User: An arginine stands among leucines on one helix of my target, a LysR family transcriptional regulator from Klebsiella pneumoniae. How does this nanobody meet it?

Target: MRPVLDFNALKIFIAVVERDSFVGASKALEMPTSNVSRCISQLEDKLNLQLIERSTRHMKLTQAGHLLYTRAKPLLGST

Starting nanobody: QVQLVESGGGSVQAGGSLRLSCAASGKIDETYMLGWFRQAPGKEREGVAALFELFGRAYYADSVKGRFTVSLDNAKNTVYLQMNSLKPEDTALYYCAALDFLDFLLGRLGPDAYWGQGTQVTVSA

The predicted pose of the binder on its target:
């Protein structure tokens, strides 16, 4: 099967989770905050799953978001 | 720990249908994807369809969308692949697999994947 995701999308997602903010990820990745947010939304659309709840005062992972983070983090650590 | 056994393969003429079955010998972690891969001679193994039961999502390769359906019978602990409108290019060895969610989405095999031995599907013109 051709990949549904690529590593760039995963890197962006992981940065958002680890910085606990879209702005923090934006700075770490050196890309506009709006592009970070759009990439996350596109990833959620491809999965047909919400990964991050944006309606709260602070960012919160969904169950799917936590699963993706747990599985993806080791891949970025290996190169 | 878990064994996967495929059945239902065979030979059929183009336009025909087959239903593959994959019986699991034990409970598979609900965070795993349950699905089907195939490998044609001279080609790399590719994912065909998978079910993410935990979130109720099914995923399909573009080449099989609208023709193949993956489903699960919880009572029988069995995953099915209904294949309709079969084409000669669907000819391949079909494998049932249970693998990590991310590995499936990236199109790769993880170290903890469970695999069946495969069942041959042959579609003649």
């Amino acid at each position: 099967m051709r990949p549904v995701l690529d590593f760039n999308a995963l890197k962006i997602f992981i940065a958002v989770v680890e910085r606990d903010s879209f702005v923090g990820a934006s700075k770490a990745l050196e890309m506009p905050t709006s592009n970070v947010s759009r990439c996350i939304s596109q990833l959620e659309d491809k999965l047909n799953l919400q990964l991050i709840e944006r309606s709260t005062r602070h960012m919160k992972l969904t169950q799917a978001g936590h699963l993706l983070y747990t599985r993806a983090k080791p891949l970025l650590g290996s190169t | 720990q878990v064994q996967l056994v495929e059945s239902g393969g065979g030979s059929v003429q183009a336009g025909g249908s087959l239903r593959l079955s994959c019986a699991a010998s034990g409970k598979i972690d609900e965070t795993y994807m349950l699905g089907w891969f195939r490998q044609a001679p001279g080609k790399e193994r590719e994912g065909v369809a998978a079910l993410f039961e935990l979130f109720g999502r099914a995923y399909y390769a573009d080449s099989v969308k609208g023709r193949f359906t993956v489903s699960l019978d919880n009572a029988k602990n069995t995953v099915y692949l209904q294949m309709n409108s079969l084409k000669p290019e669907d000819t391949a060895l079909y494998y049932c697999a249970a693998l990590d969610f991310l590995d499936f989405l990236l199109g790769r095999l993880g170290p903890d994947a469970y695999w069946g031995q495969g069942t041959q599907v042959t579609v003649s013109a």

Advisor: That arginine, R71, forms a salt bridge with binder D100, while binder F55, F101 and L102 cover the nonpolar surface nearby. Numbering is sequential along each chain, not by an antibody scheme. All structures and outcomes here are computed predictions, not measurements. Each candidate is compared with the reference, the best design up to that point.

User: Binder L105, in CDR3, touches target V4, L5 and L47, with a backbone hydrogen bond to V4. Can L105M out-bind the starting design?

Advisor: No, the prediction is a tie, so leucine stays. Methionine touches L5 and L47, and the backbone bond shifts to L5. Its similar size and nonpolar character probably suffice.

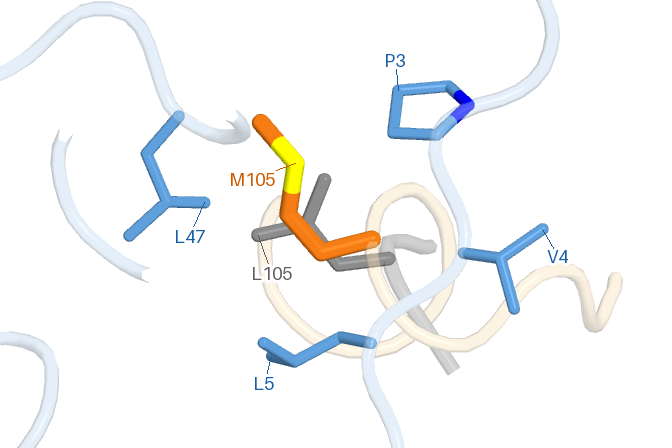
L105M near target V4, L5 and L47, with the old side chain gray, the new one orange and target residues blue. In every panel, a dashed line is a polar contact in that particular model; the text goes by what most predictions agree on, which may be fewer bonds.

User: L99, in CDR3, has no stable target contact. Could L99M weaken the interaction?

Advisor: Unlikely; it is predicted to strengthen it greatly, and becomes the reference. Methionine makes no stable contact either, so any explanation, such as better loop support, is a guess.

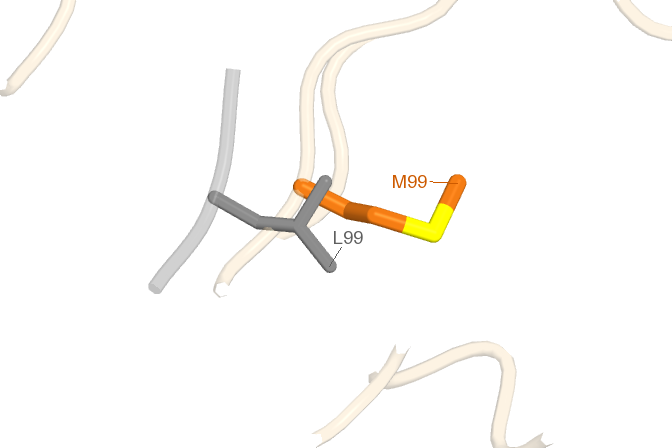
L99M, with no target residue close enough to draw.

User: A58, in CDR2, also sits clear of the target. Should A58T go into affinity maturation?

Advisor: No; it seems to undermine predicted binding severely. Threonine stays clear too, though its branched side chain might disturb the contacting neighbors, binder R57 and Y59.

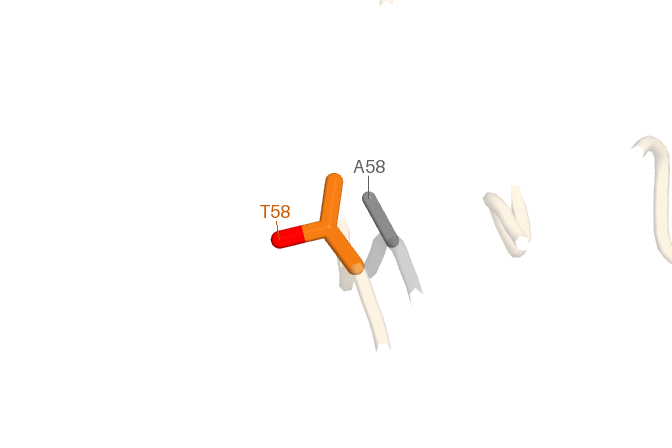
A58T, with no target residue within drawing range.

User: D103, in CDR3, lacks a lasting contact. If D103Y were the only difference, would binding remain the same?

Advisor: No, it is predicted to increase, and the reference now carries L99M+D103Y. Tyrosine grazes target L75. A ring may suit this leucine-rich surface better than a charge.

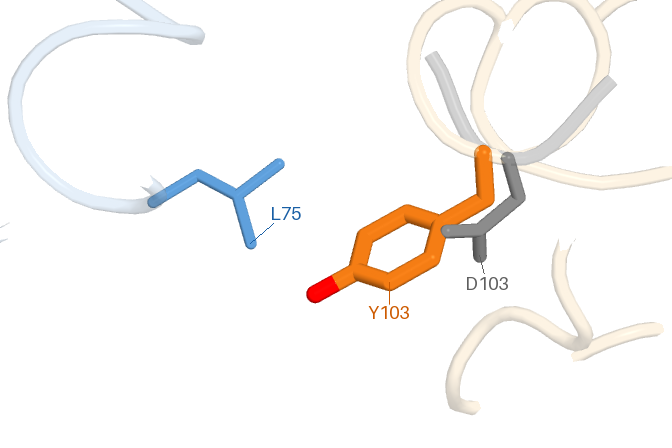
D103Y beside target L75.

User: R57, in CDR2, lies against target N48 and L49 and hydrogen-bonds to the N48 backbone. Can R57T out-bind the reference?

Advisor: No, they tie in the prediction, and arginine stays. Threonine touches both residues without the hydrogen bond, suggesting that bond adds little.

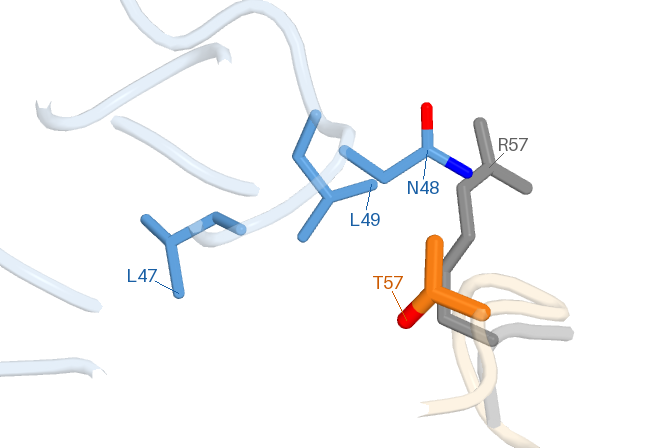
R57T near target L47, N48 and L49.

User: In this reference, L105 touches target V4, L5 and L47 and bonds to the backbones of V4 and L5. Could L105A weaken the interaction?

Advisor: Yes, a large loss is predicted. Alanine keeps only the V4 bond and the L5 contact, and other contacts rearrange. A methyl group is probably too small for the space leucine or methionine fills.

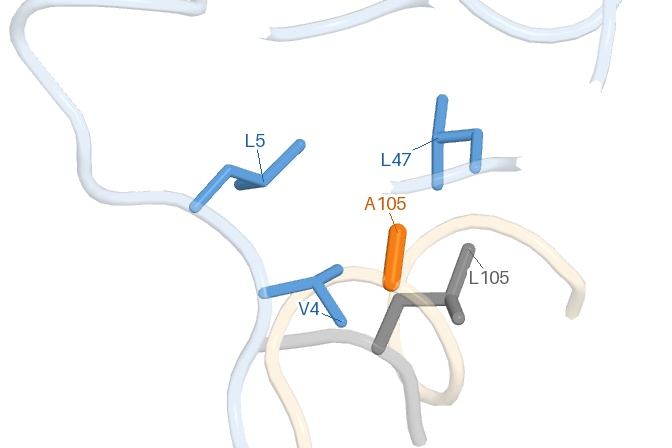
L105A near target V4, L5 and L47.

User: L102, in CDR3, rests against target R71, A72 and L75. Should L102I go into affinity maturation?

Advisor: Optional; predicted binding seems unaffected, and the reference keeps leucine. Isoleucine holds R71 and L75 but loses A72, so the exact nonpolar shape appears negotiable.

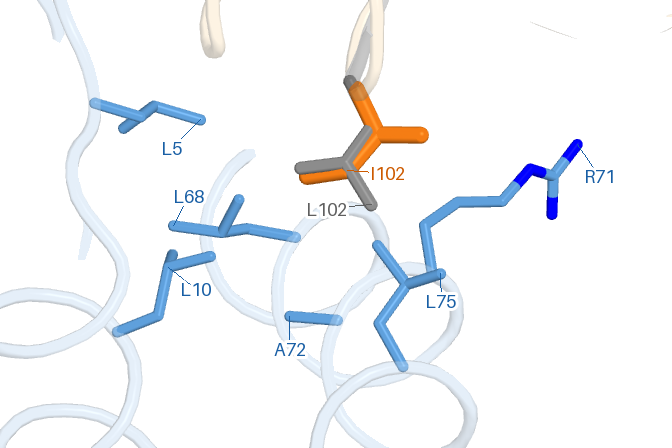
L102I among target L68, R71, A72 and L75.

User: L54, in CDR2, only brushes target L67. With L54N as the sole difference, would binding remain the same?

Advisor: No, it is expected to drop sharply. Asparagine brushes L67 too, so the contacts don't explain it. Leucine may help organize the loop's nonpolar side chains.

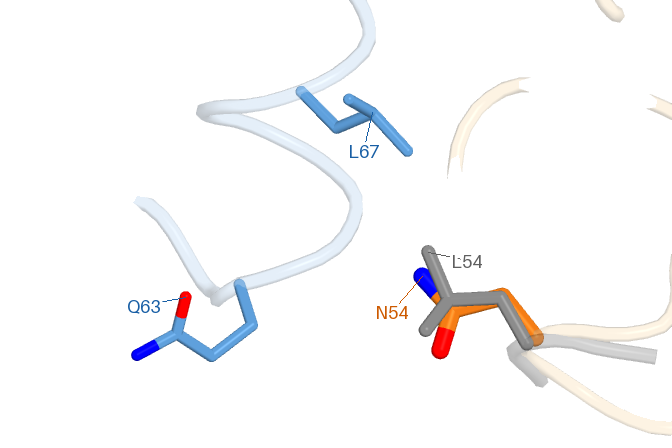
L54N near target Q63 and L67.

User: F52, in CDR2, likewise grazes target L67. Can F52H out-bind the reference?

Advisor: No, it falls far short in the prediction. Histidine still grazes L67, but binder T31 loses L67 and F55 loses target Q63, while other contacts form. The more polar ring may seat the loops differently.

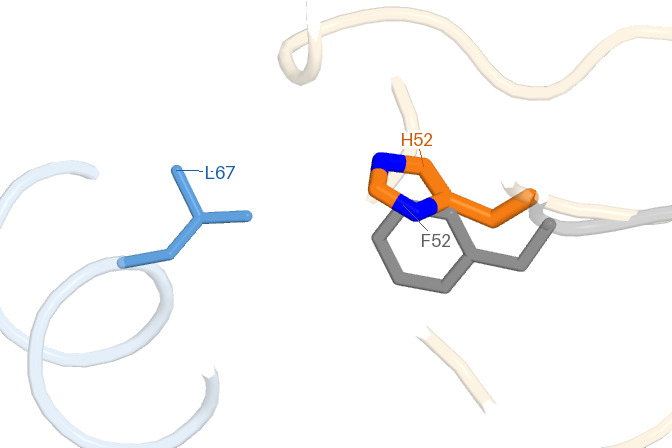
F52H beside target L67.

User: Y59, in CDR2, touches target L47 and hydrogen-bonds to its backbone. Could Y59E weaken the interaction?

Advisor: Yes, it likely weakens predicted binding greatly. Glutamate loses both interactions and touches target M1 instead. It has neither a ring to cover the leucine nor a hydroxyl to donate a hydrogen bond.

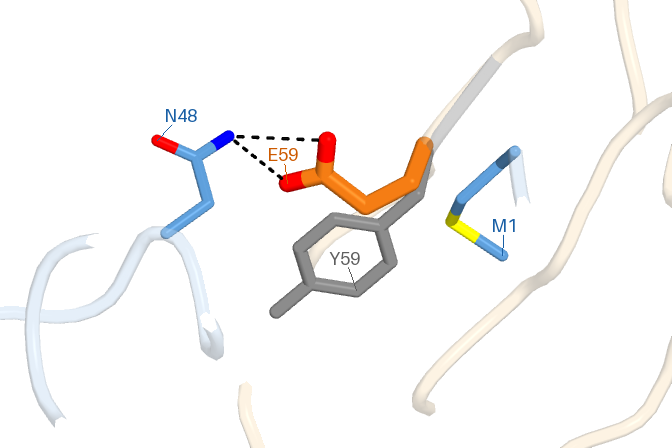
Y59E near target M1 and N48, with the old binder overlaid on the new pose.

User: L105 holds target V4, L5 and L47, and R108, also in CDR3, now touches target F7. Should L105Y+R108W go into affinity maturation?

Advisor: No; the pair seems to undermine predicted binding. Tyrosine keeps leucine's contacts, tryptophan loses F7, and binder T31 slips off target R71. Added bulk may be responsible, but neither substitution can be singled out.

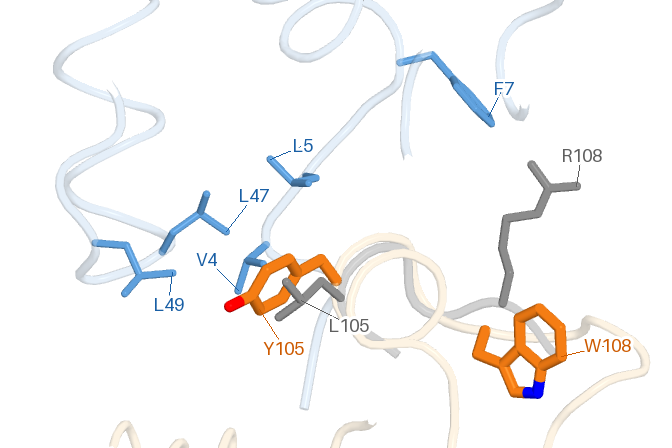
L105Y+R108W near target V4, L5, F7 and L47.

User: A50, in CDR2, just reaches target M1. Would binding remain the same with A50V alone?

Advisor: No, a steep decrease is predicted. Valine touches M1 more firmly, but binder T31 loses target R71. The extra bulk may shift the fit, so more contact need not help.

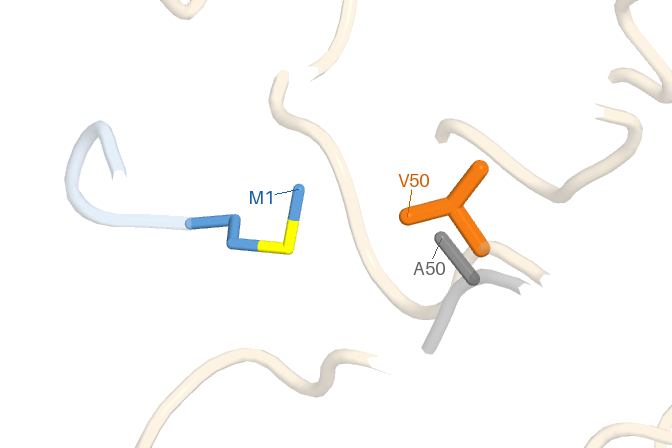
A50V beside target M1.

User: Back to L54 and its light touch on target L67. Can L54E out-bind the reference?

Advisor: No, it is predicted to fall well short. Glutamate grazes target Q63 instead, and binder T31 loses L67. Together with asparagine, this suggests the position prefers a nonpolar side chain.

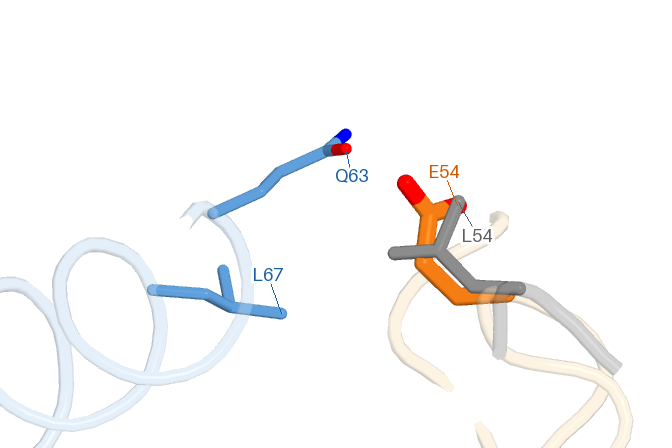
L54E near target Q63 and L67.

User: L34, in CDR1, has no regular target contact, while F104, in CDR3, touches target M1. Could L34M+F104M weaken the interaction?

Advisor: Unlikely; the pair should strengthen predicted binding, and both join the reference. Neither methionine holds a stable contact, and binder L105 loses target L47. The contacts don't explain the gain, and neither substitution can take the credit alone.

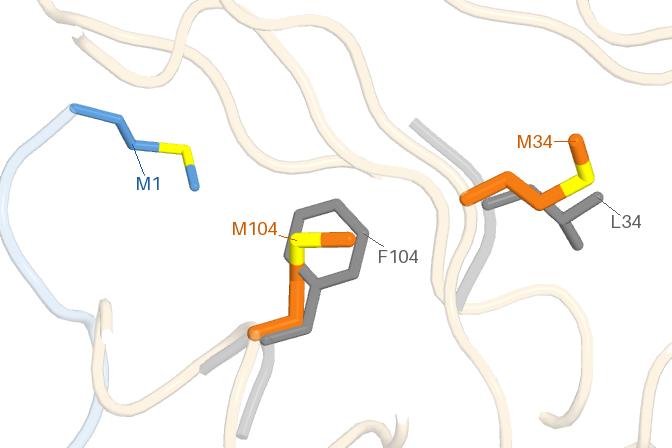
L34M+F104M, with target M1.

User: L102 still lies against target R71, A72 and L75. Should L102D go into affinity maturation?

Advisor: No; it seems to damage predicted binding badly. Aspartate forms a salt bridge with R71 but gives up the nonpolar contacts. Since isoleucine is tolerated, covering this patch probably matters more than offering R71 another acidic partner.

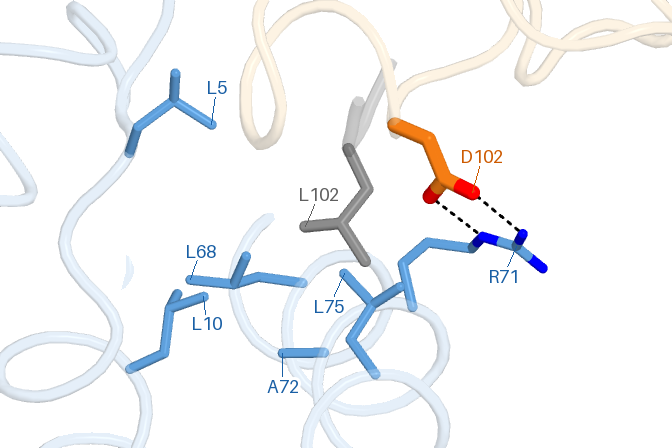
L102D among target L68, R71, A72 and L75.

User: L54 brushes target L67, and Y59 now touches target V4 and L47, keeping its hydrogen bond. If L54E+Y59A were the only difference, would binding remain the same?

Advisor: No, it is predicted to decrease greatly. The complex can't be modelled reliably, so there are no contacts to interpret. L54E is already harmful alone, which leaves the share of Y59A unknown.

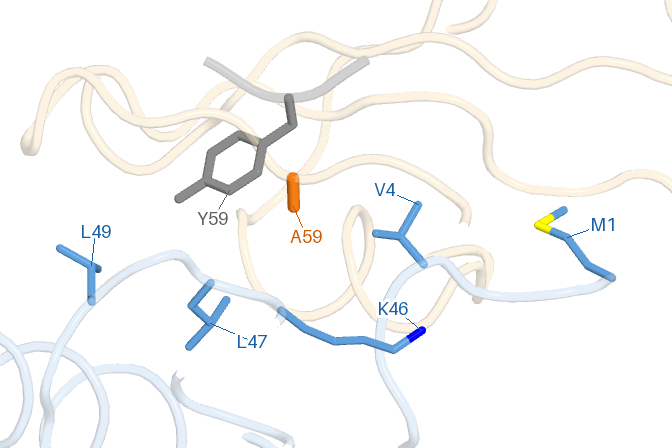
The Y59A site of L54E+Y59A, near target V4, L47 and L49.

User: R57 retains its contacts with target N48 and L49 and its hydrogen bond. Can R57T out-bind the updated reference?

Advisor: No, the predicted result is another tie, and arginine stays. Threonine again keeps the contacts without the bond, so the tolerance holds in both backgrounds.

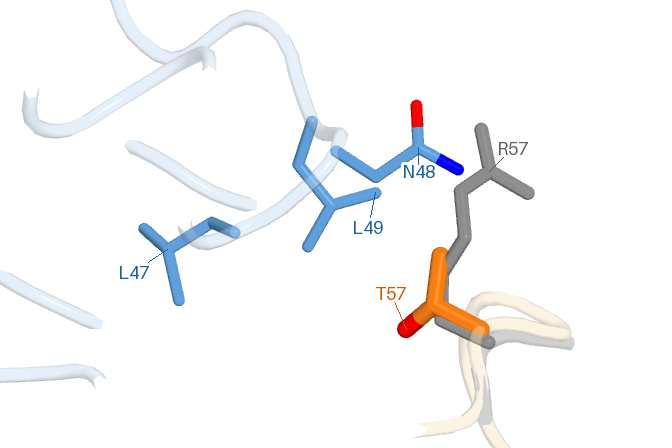
R57T alongside target L47, N48 and L49.

User: L105 now touches target V4 and L5 and bonds to both backbones. Could L105P weaken the interaction?

Advisor: Yes, a severe weakening is expected, and no dependable binding arrangement emerges. Proline lacks a backbone NH and restricts the loop, which plausibly breaks the pairing with the target's N-terminal segment.

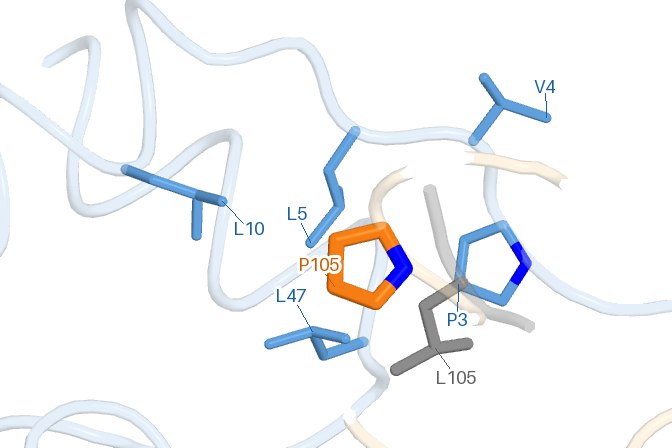
L105P near target P3, V4 and L5.

User: R57 meets target N48 and L49, and R108 meets target F7. Should R57T+R108L go into affinity maturation?

Advisor: Optional; predicted binding seems unaffected, so the reference stands. Threonine keeps N48 and L49 without the hydrogen bond, and leucine only skims F7. Neither positive charge appears essential.

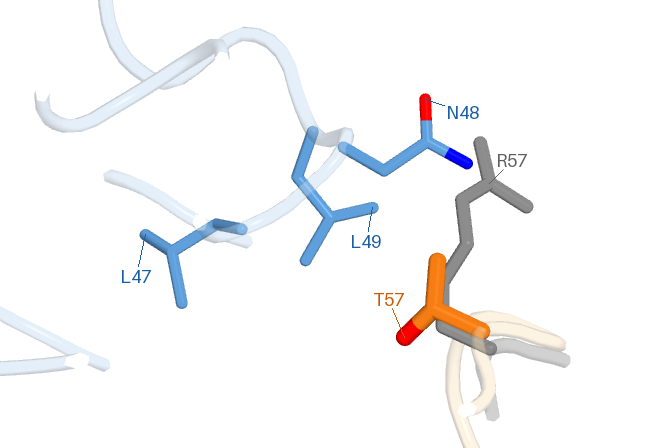
The R57T site of R57T+R108L, near target L47, N48 and L49.

User: Which design comes out best overall?

Advisor: The one carrying L34M+L99M+D103Y+F104M. It is predicted to bind far better than the start, with a confidently modelled interface.

Final nanobody: QVQLVESGGGSVQAGGSLRLSCAASGKIDETYMMGWFRQAPGKEREGVAALFELFGRAYYADSVKGRFTVSLDNAKNTVYLQMNSLKPEDTALYYCAAMDFLYMLLGRLGPDAYWGQGTQVTVSA

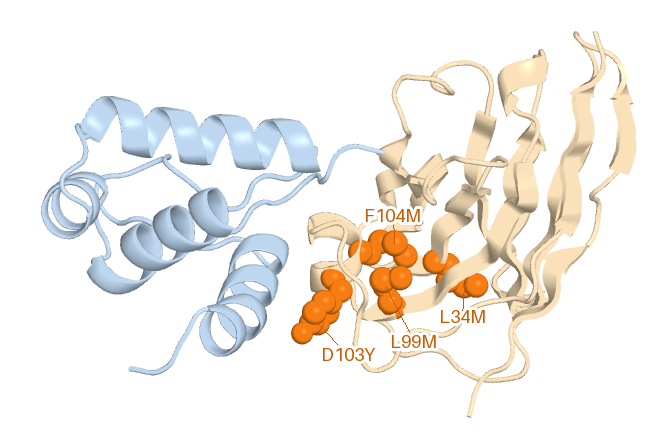
The final complex, with the target pale blue, the binder pale orange and side chains that differ from the start as orange spheres.

User: What does this target want from a binder?

Advisor: The predictions favor nonpolar cover for the target's helical surface: binder F55 against L49, Q63, A64 and L67, F101 against L67, L68 and R71, and leucine or isoleucine at 102 against R71 and L75. Binder D100 supplies the salt bridge to R71, though it, F55 and F101 are never varied.

Along the target's N-terminal segment, they favor leucine or methionine at binder 105, with a backbone free to hydrogen-bond, beside L106 on target L5, D6 and F7. The framework also reaches this segment, with binder G47 and A61 at target M1 and D62 at target R2. Tyrosine is favored at binder 59, against target L47, while 57 and 108 allow some freedom.

Positions with little direct contact matter too. The predictions favor M99, Y103 and the M34 and M104 pair, with nonpolar F52 and L54 and small A50 and A58 retained. They disfavor polar replacements at 52 and 54, acids at 59 and 102, branched side chains at 50 and 58, alanine or proline at 105, and the bulky L105Y+R108W pair.